Reading a nanobody interface, swap by swap

The target is a DUF3168 domain-containing protein, or possibly one domain of it: MTFTPVDVPQLIKDCLKNDLPPDFPELSVVLEFPADWTLGSDPVLVIADDGGTVWKASTTTAIRMTSWTSGRDRTYVHAAVARLLAGKIPGVAAIVPGSVSGVLESRDESTGGDLASVIVRARARTQ

The binder is a nanobody, which starts as: QVQLQESGGGLVQAGGSLRLSCAGSGRTFSTYLMAWFRQAPGKEREFVSSISPGGGIIVYRDSVKGRFTIARDNAANAVYLQMNSLKPEDTAVYYCAAFDLDYGTSYWGQGTQVTVSS

Predicted structure:
Amino acid sequence: MTFTPVDVPQLIKDCLKNDLPPDFPELSVVLEFPADWTLGSDPVLVIADDGGTVWKASTTTAIRMTSWTSGRDRTYVHAAVARLLAGKIPGVAAIVPGSVSGVLESRDESTGGDLASVIVRARARTQ
Amino acid sequence: QVQLQESGGGLVQAGGSLRLSCAGSGRTFSTYLMAWFRQAPGKEREFVSSISPGGGIIVYRDSVKGRFTIARDNAANAVYLQMNSLKPEDTAVYYCAAFDLDYGTSYWGQGTQVTVSS
């Protein structure tokens, strides 16, 4: 019998997709940036594993959350951080509060979109 | 560089109310995500509520929704937690926390004891 490793980005995406859009009906929460996004498109929040190919022995996963917006806007990354700090994320044992990074802002030259990115560390439940 | 001081804790009967305050010194709170956490003896610290820098995003732990209200007053450099309909399970040390989302740092107060008698 083969066990699938816990997919922390998927767990975080599912939580945020369920809990943020009622307050932000325009927002899409995804694991991969949609290739057809352009200025004027609705905002997107991309959830990704920020770890490299080499792991230091750790029970936590670094999760990068990046919003894509038309114009500078930190609203969605702030909402995502607030939701994750609240805990009660299925399959996730904890979000480490001190692991919340600063928000890095940038602009994507190919689309003209504005990005806001933040990292948190999450510990998966061991079963 | 930010110092946080909680106040307003105390002993209250079940069904009663308390208002916690968190005052900041050093730097202003206006750009920070502010939160309340609590910790009962022998338990892990748990999230209670948060409020975004602009005040537009408010989150509550499910068990306190409808009973607790968070508010911030950036001019007074303060955040508040109004706690109504208190239950014995709300007994804990309550901590104010500030999350500097520009630089990725957090600051914590020393805590204020809330005790709810049955």

The site combines a helical surface (target Arg74, His78, Ala79, Val81, Ala82, Arg83, Leu85 and Ala86) with loop residues (target Phe24, Lys88 and Val100 through Val103). Numbering is sequential along each chain and follows no antibody scheme. Every structure and effect on binding here is a computed estimate, and none has been measured.

The starting design is our first running best. Its CDR1 and CDR2 loops lie against the helical surface, while CDR3 reaches both that surface and the neighbouring target loop. In the framework, binder Phe47 rests on target Leu85 and Ala86, and binder Arg61 sits near the like-charged target Lys88.

Should we consider Asp102→Ser, in the binder's CDR3, a predicted downgrade from the running best? Yes, a large one. The aspartate forms a salt bridge with target Arg74, and with serine the complex cannot be modelled reliably. Serine is short and neutral, so losing the charge pair is a likely cause.

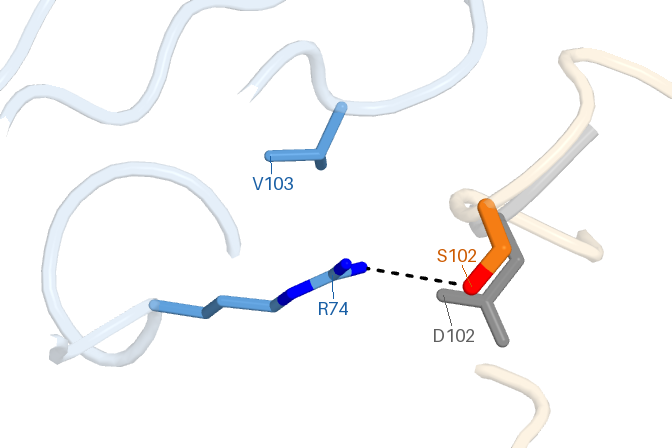
Binder Asp102→Ser beside target Arg74 and Val103, with the old side chain gray, the new one orange and target residues blue. Here and below, any dashes link polar atoms that lie close in one sampled model; the description keeps to bonds found in a majority of the models.

Does Asp102→Tyr strengthen the predicted binding? No, it gets much weaker. A tyrosine ring can stack against arginine, but here the salt bridge to target Arg74 gives way to an uncertain placement. Bulk apparently does not stand in for charge.

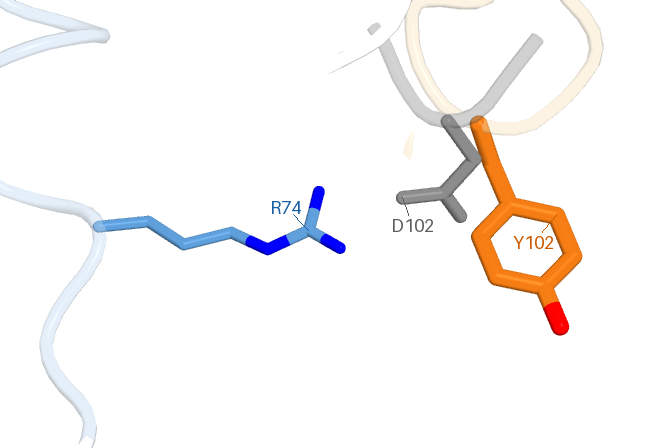
Binder Asp102→Tyr, laid onto the earlier design's pose, with target Arg74.

Is the Phe99→Tyr variant, also in CDR3, predicted to bind more strongly? No, it appears to bind more weakly. The phenylalanine lies against target Leu85 and Pro97, while the variant finds no dependable fit. Tyrosine adds only a hydroxyl at the ring's tip, which may lack room or a hydrogen-bond partner among these nonpolar neighbours.

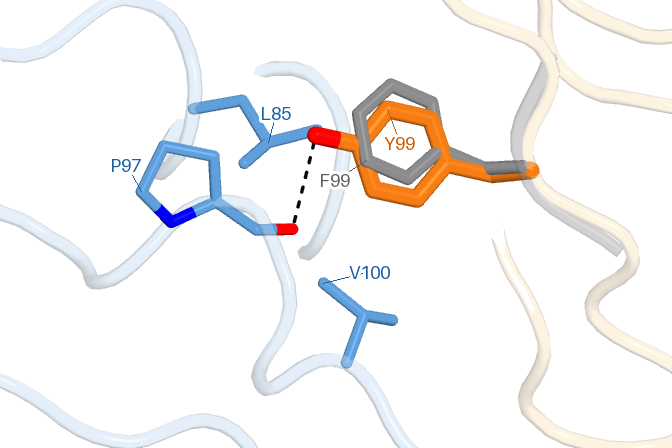
Binder Phe99→Tyr with target Leu85, Pro97 and Val100.

Would Asp102→Ala be a step down in the predictions? Yes, a step down. A methyl group cannot pair with target Arg74, and the binder's position becomes uncertain. The missing charge again looks responsible, though the contacts do not explain why alanine costs less than serine.

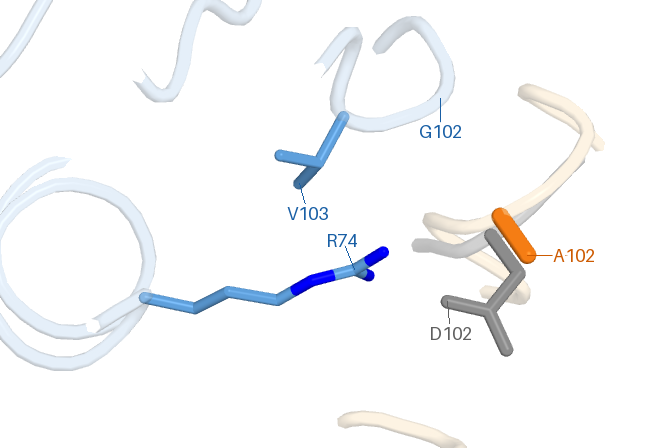
Binder Asp102→Ala with target Arg74, Gly102 and Val103.

Does Pro53→His, in CDR2, tighten the modelled binding? No, it weakens it. The proline sits against target His78, and with histidine no trustworthy arrangement emerges. Proline also restricts its own backbone, so the swap may disturb the loop's shape as well as the contact.

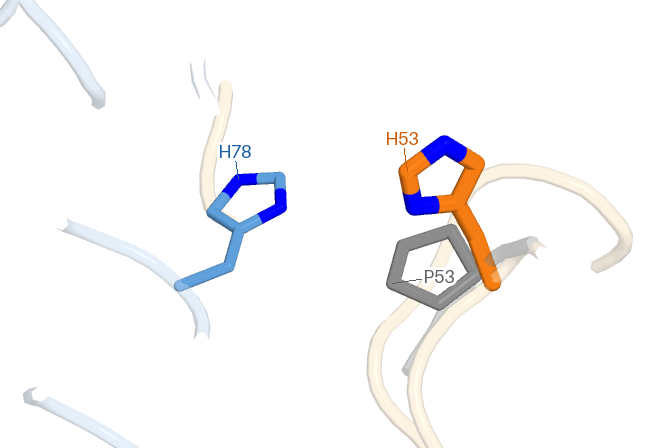
Binder Pro53→His with target His78.

Do we expect the Gly104→Ala variant to bind more strongly? No, it appears to bind far more weakly. This CDR3 glycine only grazes target Val100, Ser101 and Gly102, yet one added methyl leaves the docking in doubt. Perhaps there is no space for a side chain, or the loop needs backbone angles that glycine adopts most easily.

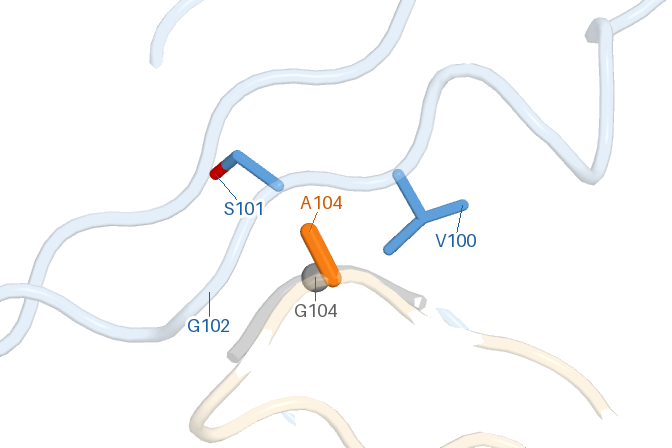
Binder Gly104→Ala with target Val100, Ser101 and Gly102.

Is Phe99→Glu a predicted downgrade from the running best? Yes, a severe one. The ring's contact with target Leu85 and Pro97 is replaced by no convincing fit. Burying a carboxylate against nonpolar residues means stripping away its water with little in return, which plausibly accounts for the loss.

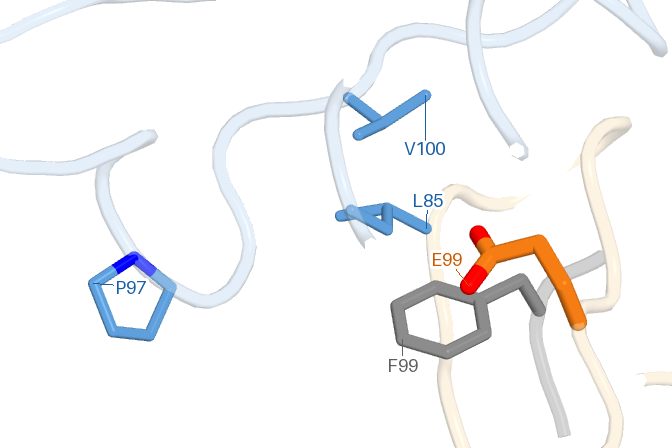
Binder Phe99→Glu with target Leu85, Pro97 and Val100.

Does Pro53→Ser improve the computed binding? No, it gets much weaker. The proline's contact with target His78 again gives way to an unsettled complex. Since a small replacement loses as well as a large one, crowding is unlikely to be the whole story, and proline's rigidity may be what matters.

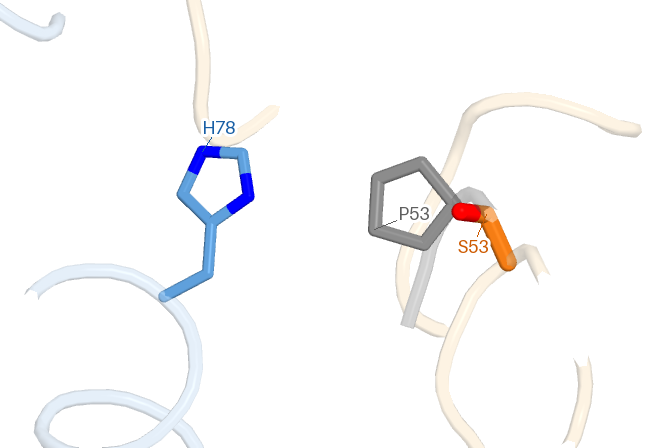
Binder Pro53→Ser with target His78.

Is the Ile57→Ser variant, in CDR2, predicted to hold the target more tightly? No, it appears to bind more weakly. Isoleucine nestles among target Phe24, Thr75, His78 and Ala79, whereas the variant cannot be placed with assurance. A small polar side chain probably leaves this largely nonpolar patch unfilled.

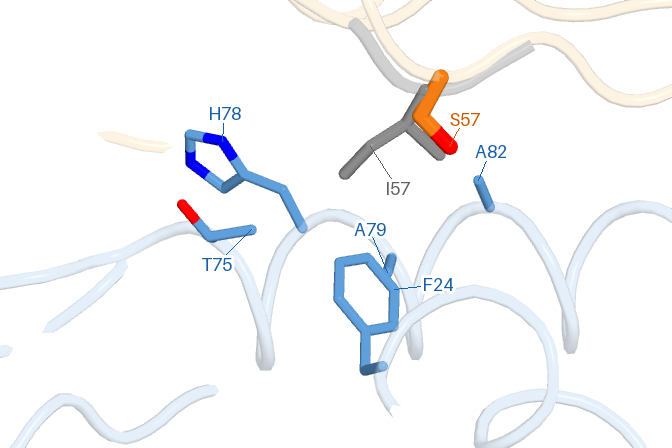
Binder Ile57→Ser with target Phe24, Thr75, His78, Ala79 and Ala82.

Should Asp102→Asn count as a downgrade in the model? Yes, it should. Asparagine keeps nearly the shape of aspartate but cannot form the salt bridge with target Arg74, and the binding geometry becomes doubtful. So close a substitute gives good reason to infer that the charge itself matters.

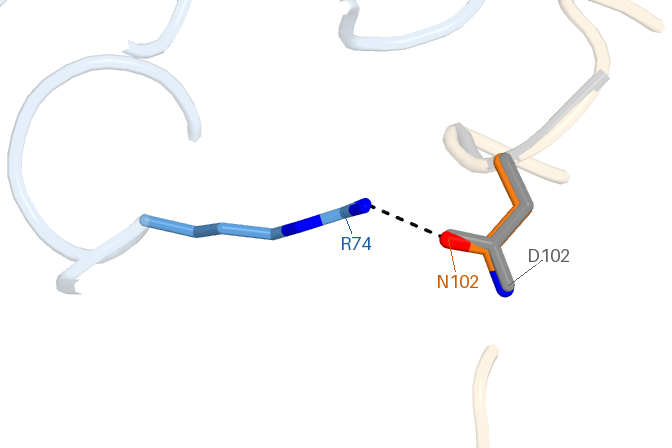
Binder Asp102→Asn with target Arg74.

Does Leu101→Tyr, in CDR3, strengthen the predicted binding? No, it falls sharply. The leucine leans on target His78, and its backbone hydrogen-bonds to the backbone of target Val103. The variant has no reliable docking, perhaps because a long, flat ring cannot take leucine's place without shifting that backbone.

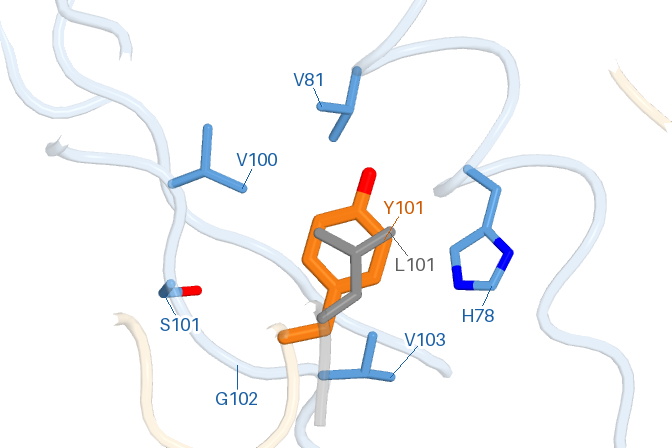
Binder Leu101→Tyr with target His78, Val81 and Val100 through Val103.

Is the Ile57→Leu variant expected to bind more strongly? No, it appears weaker. Leucine matches isoleucine in size and greasiness but branches farther from the backbone, and the fit among target Phe24, Thr75, His78 and Ala79 is no longer assured. Taken with the serine variant, this suggests that the patch needs the right shape as well as nonpolar bulk.

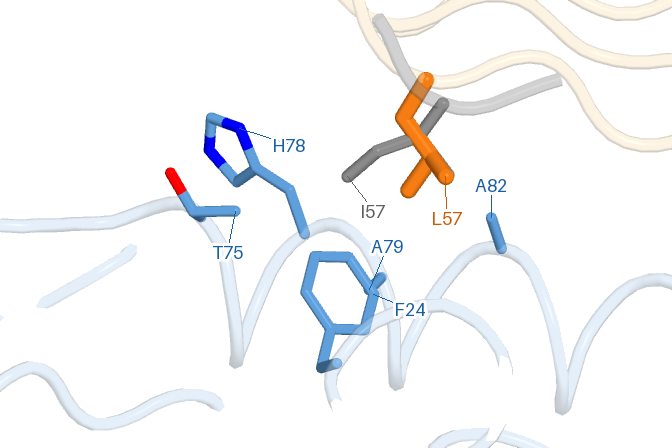
Binder Ile57→Leu with target Phe24, Thr75, His78, Ala79 and Ala82.

Is Val59→Phe, in CDR2, a predicted downgrade from the running best? No, an upgrade. Valine reaches only target Ala82, while phenylalanine extends over Ala82, Arg83 and Ala86. The small alanines presumably leave a shallow surface that a ring can cover.

The interface also shifts elsewhere. Binder Asp102 gains a backbone-to-backbone hydrogen bond with target Val103, while binder Pro53 and Ile57 lose touch with target His78. This variant becomes the running best, and Phe59 is carried forward.

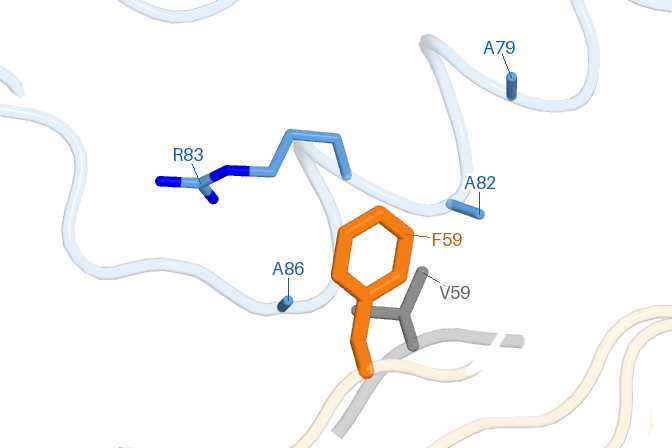
Binder Val59→Phe with target Ala79, Ala82, Arg83 and Ala86.

Does Phe99→Arg strengthen the modelled binding? No, it gets far weaker. In the running best the phenylalanine rests on target Leu85, and with arginine the complex is poorly defined. Both charges have now lost here, suggesting that this nonpolar spot suits neither.

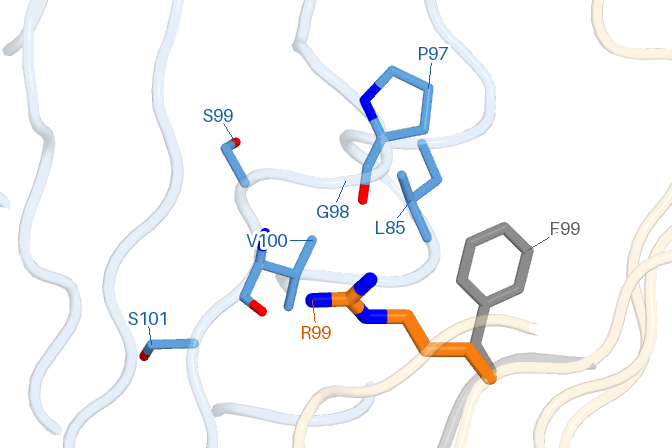
Binder Phe99→Arg, laid onto the earlier design's pose, with target Leu85 and Pro97 through Ser101.

Is the Phe99→His variant predicted to bind more strongly? Yes, it appears to bind much more strongly. Histidine keeps the contact with target Leu85 and adds one with target Val100. Set beside tyrosine, glutamate and arginine, it suggests that a compact, mostly uncharged ring fits best, though the tyrosine and glutamate variants lacked Phe59. The design with both Phe59 and His99 becomes the running best.

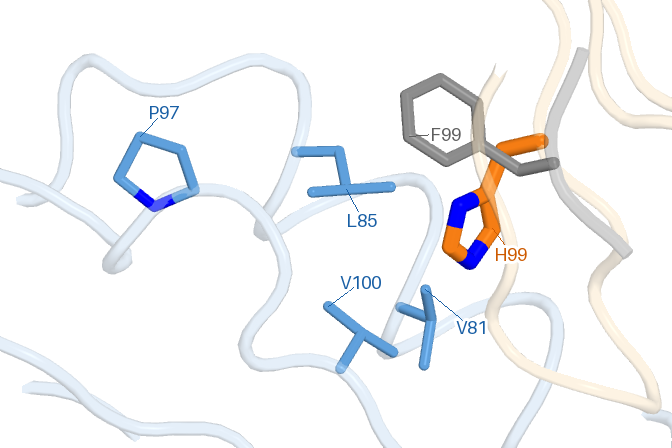
Binder Phe99→His with target Val81, Leu85, Pro97 and Val100.

Should we expect Leu101→Thr to be a downgrade? Yes, a large one. The leucine now lies against target His78 and Val81, and the threonine variant settles into no credible position. With a shorter, polar residue and a bulkier aromatic one both losing, this spot seems to prefer a medium-sized aliphatic side chain.

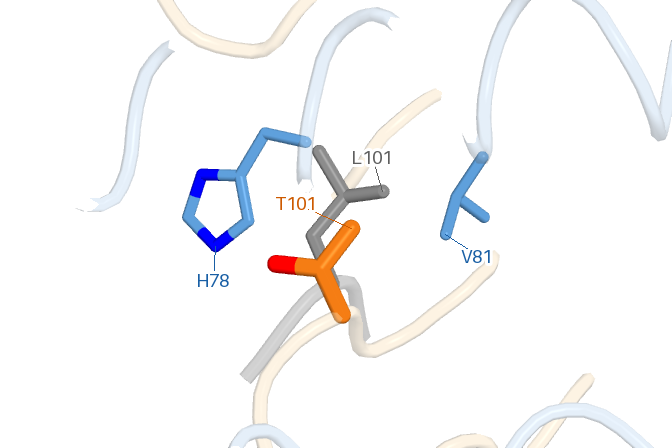
Binder Leu101→Thr, laid onto the earlier design's pose, with target His78 and Val81.

Does Tyr103→Ser, in the binder's CDR3, strengthen the predicted binding? No, it stays about the same. Tyrosine and serine alike only brush target Ser101 and Gly102, so the ring seems to contribute little. The running best keeps its tyrosine.

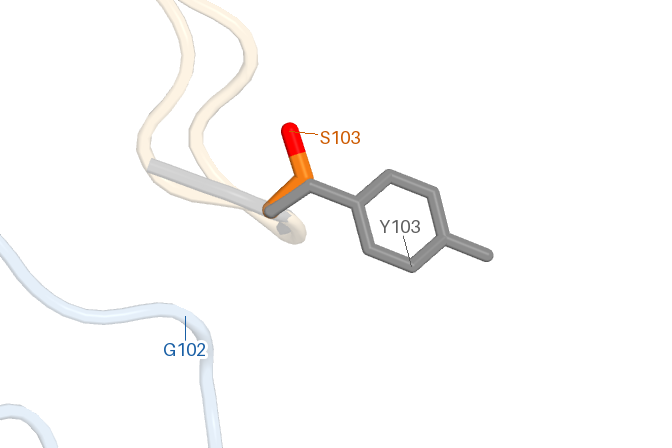
Binder Tyr103→Ser with target Gly102.

The best design overall carries Val59→Phe and Phe99→His. It is predicted to bind far better than the start, and its interface is modelled with confidence: QVQLQESGGGLVQAGGSLRLSCAGSGRTFSTYLMAWFRQAPGKEREFVSSISPGGGIIFYRDSVKGRFTIARDNAANAVYLQMNSLKPEDTAVYYCAAHDLDYGTSYWGQGTQVTVSS

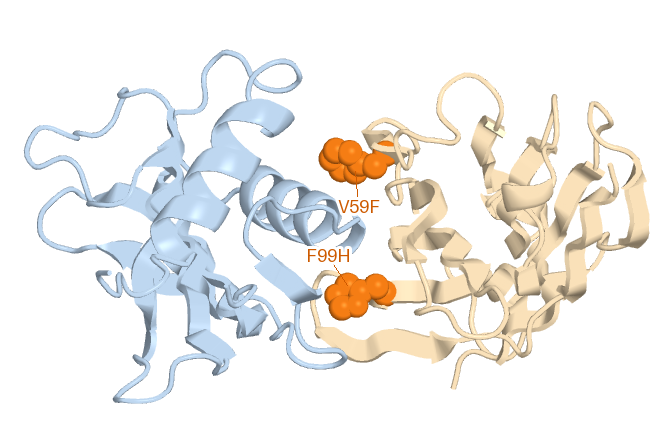
The whole final complex, with the target pale blue, the binder pale orange and the side chains that differ from the start as orange spheres.

So what does this target want from a binder? In CDR3, the predictions favor aspartate at 102, which in the final model forms a salt bridge with target Arg74 and hydrogen-bonds to target His78 and, through its backbone, to target Val103. They favor leucine at 101 against target His78 and Val81, histidine's compact ring at 99 against target Leu85 and Val100, and glycine at 104. Binder position 103 accepts either tyrosine or serine.

In CDR2, they favor phenylalanine at 59 across target Ala82, Arg83 and Ala86, isoleucine at 57 against target Phe24 and Ala79, and proline at 53, probably for the loop's shape. Binder Leu33 and Phe47 add nonpolar contact with the helical surface but are untested, as is binder Arg61 near target Lys88.

The predictions argue against removing the negative charge at binder position 102, putting a charge or a tyrosine at 99, or trading the well-fitted aliphatic residues at 57 and 101 for other shapes. They also caution against replacing binder Pro53 or Gly104, however slight their contacts look.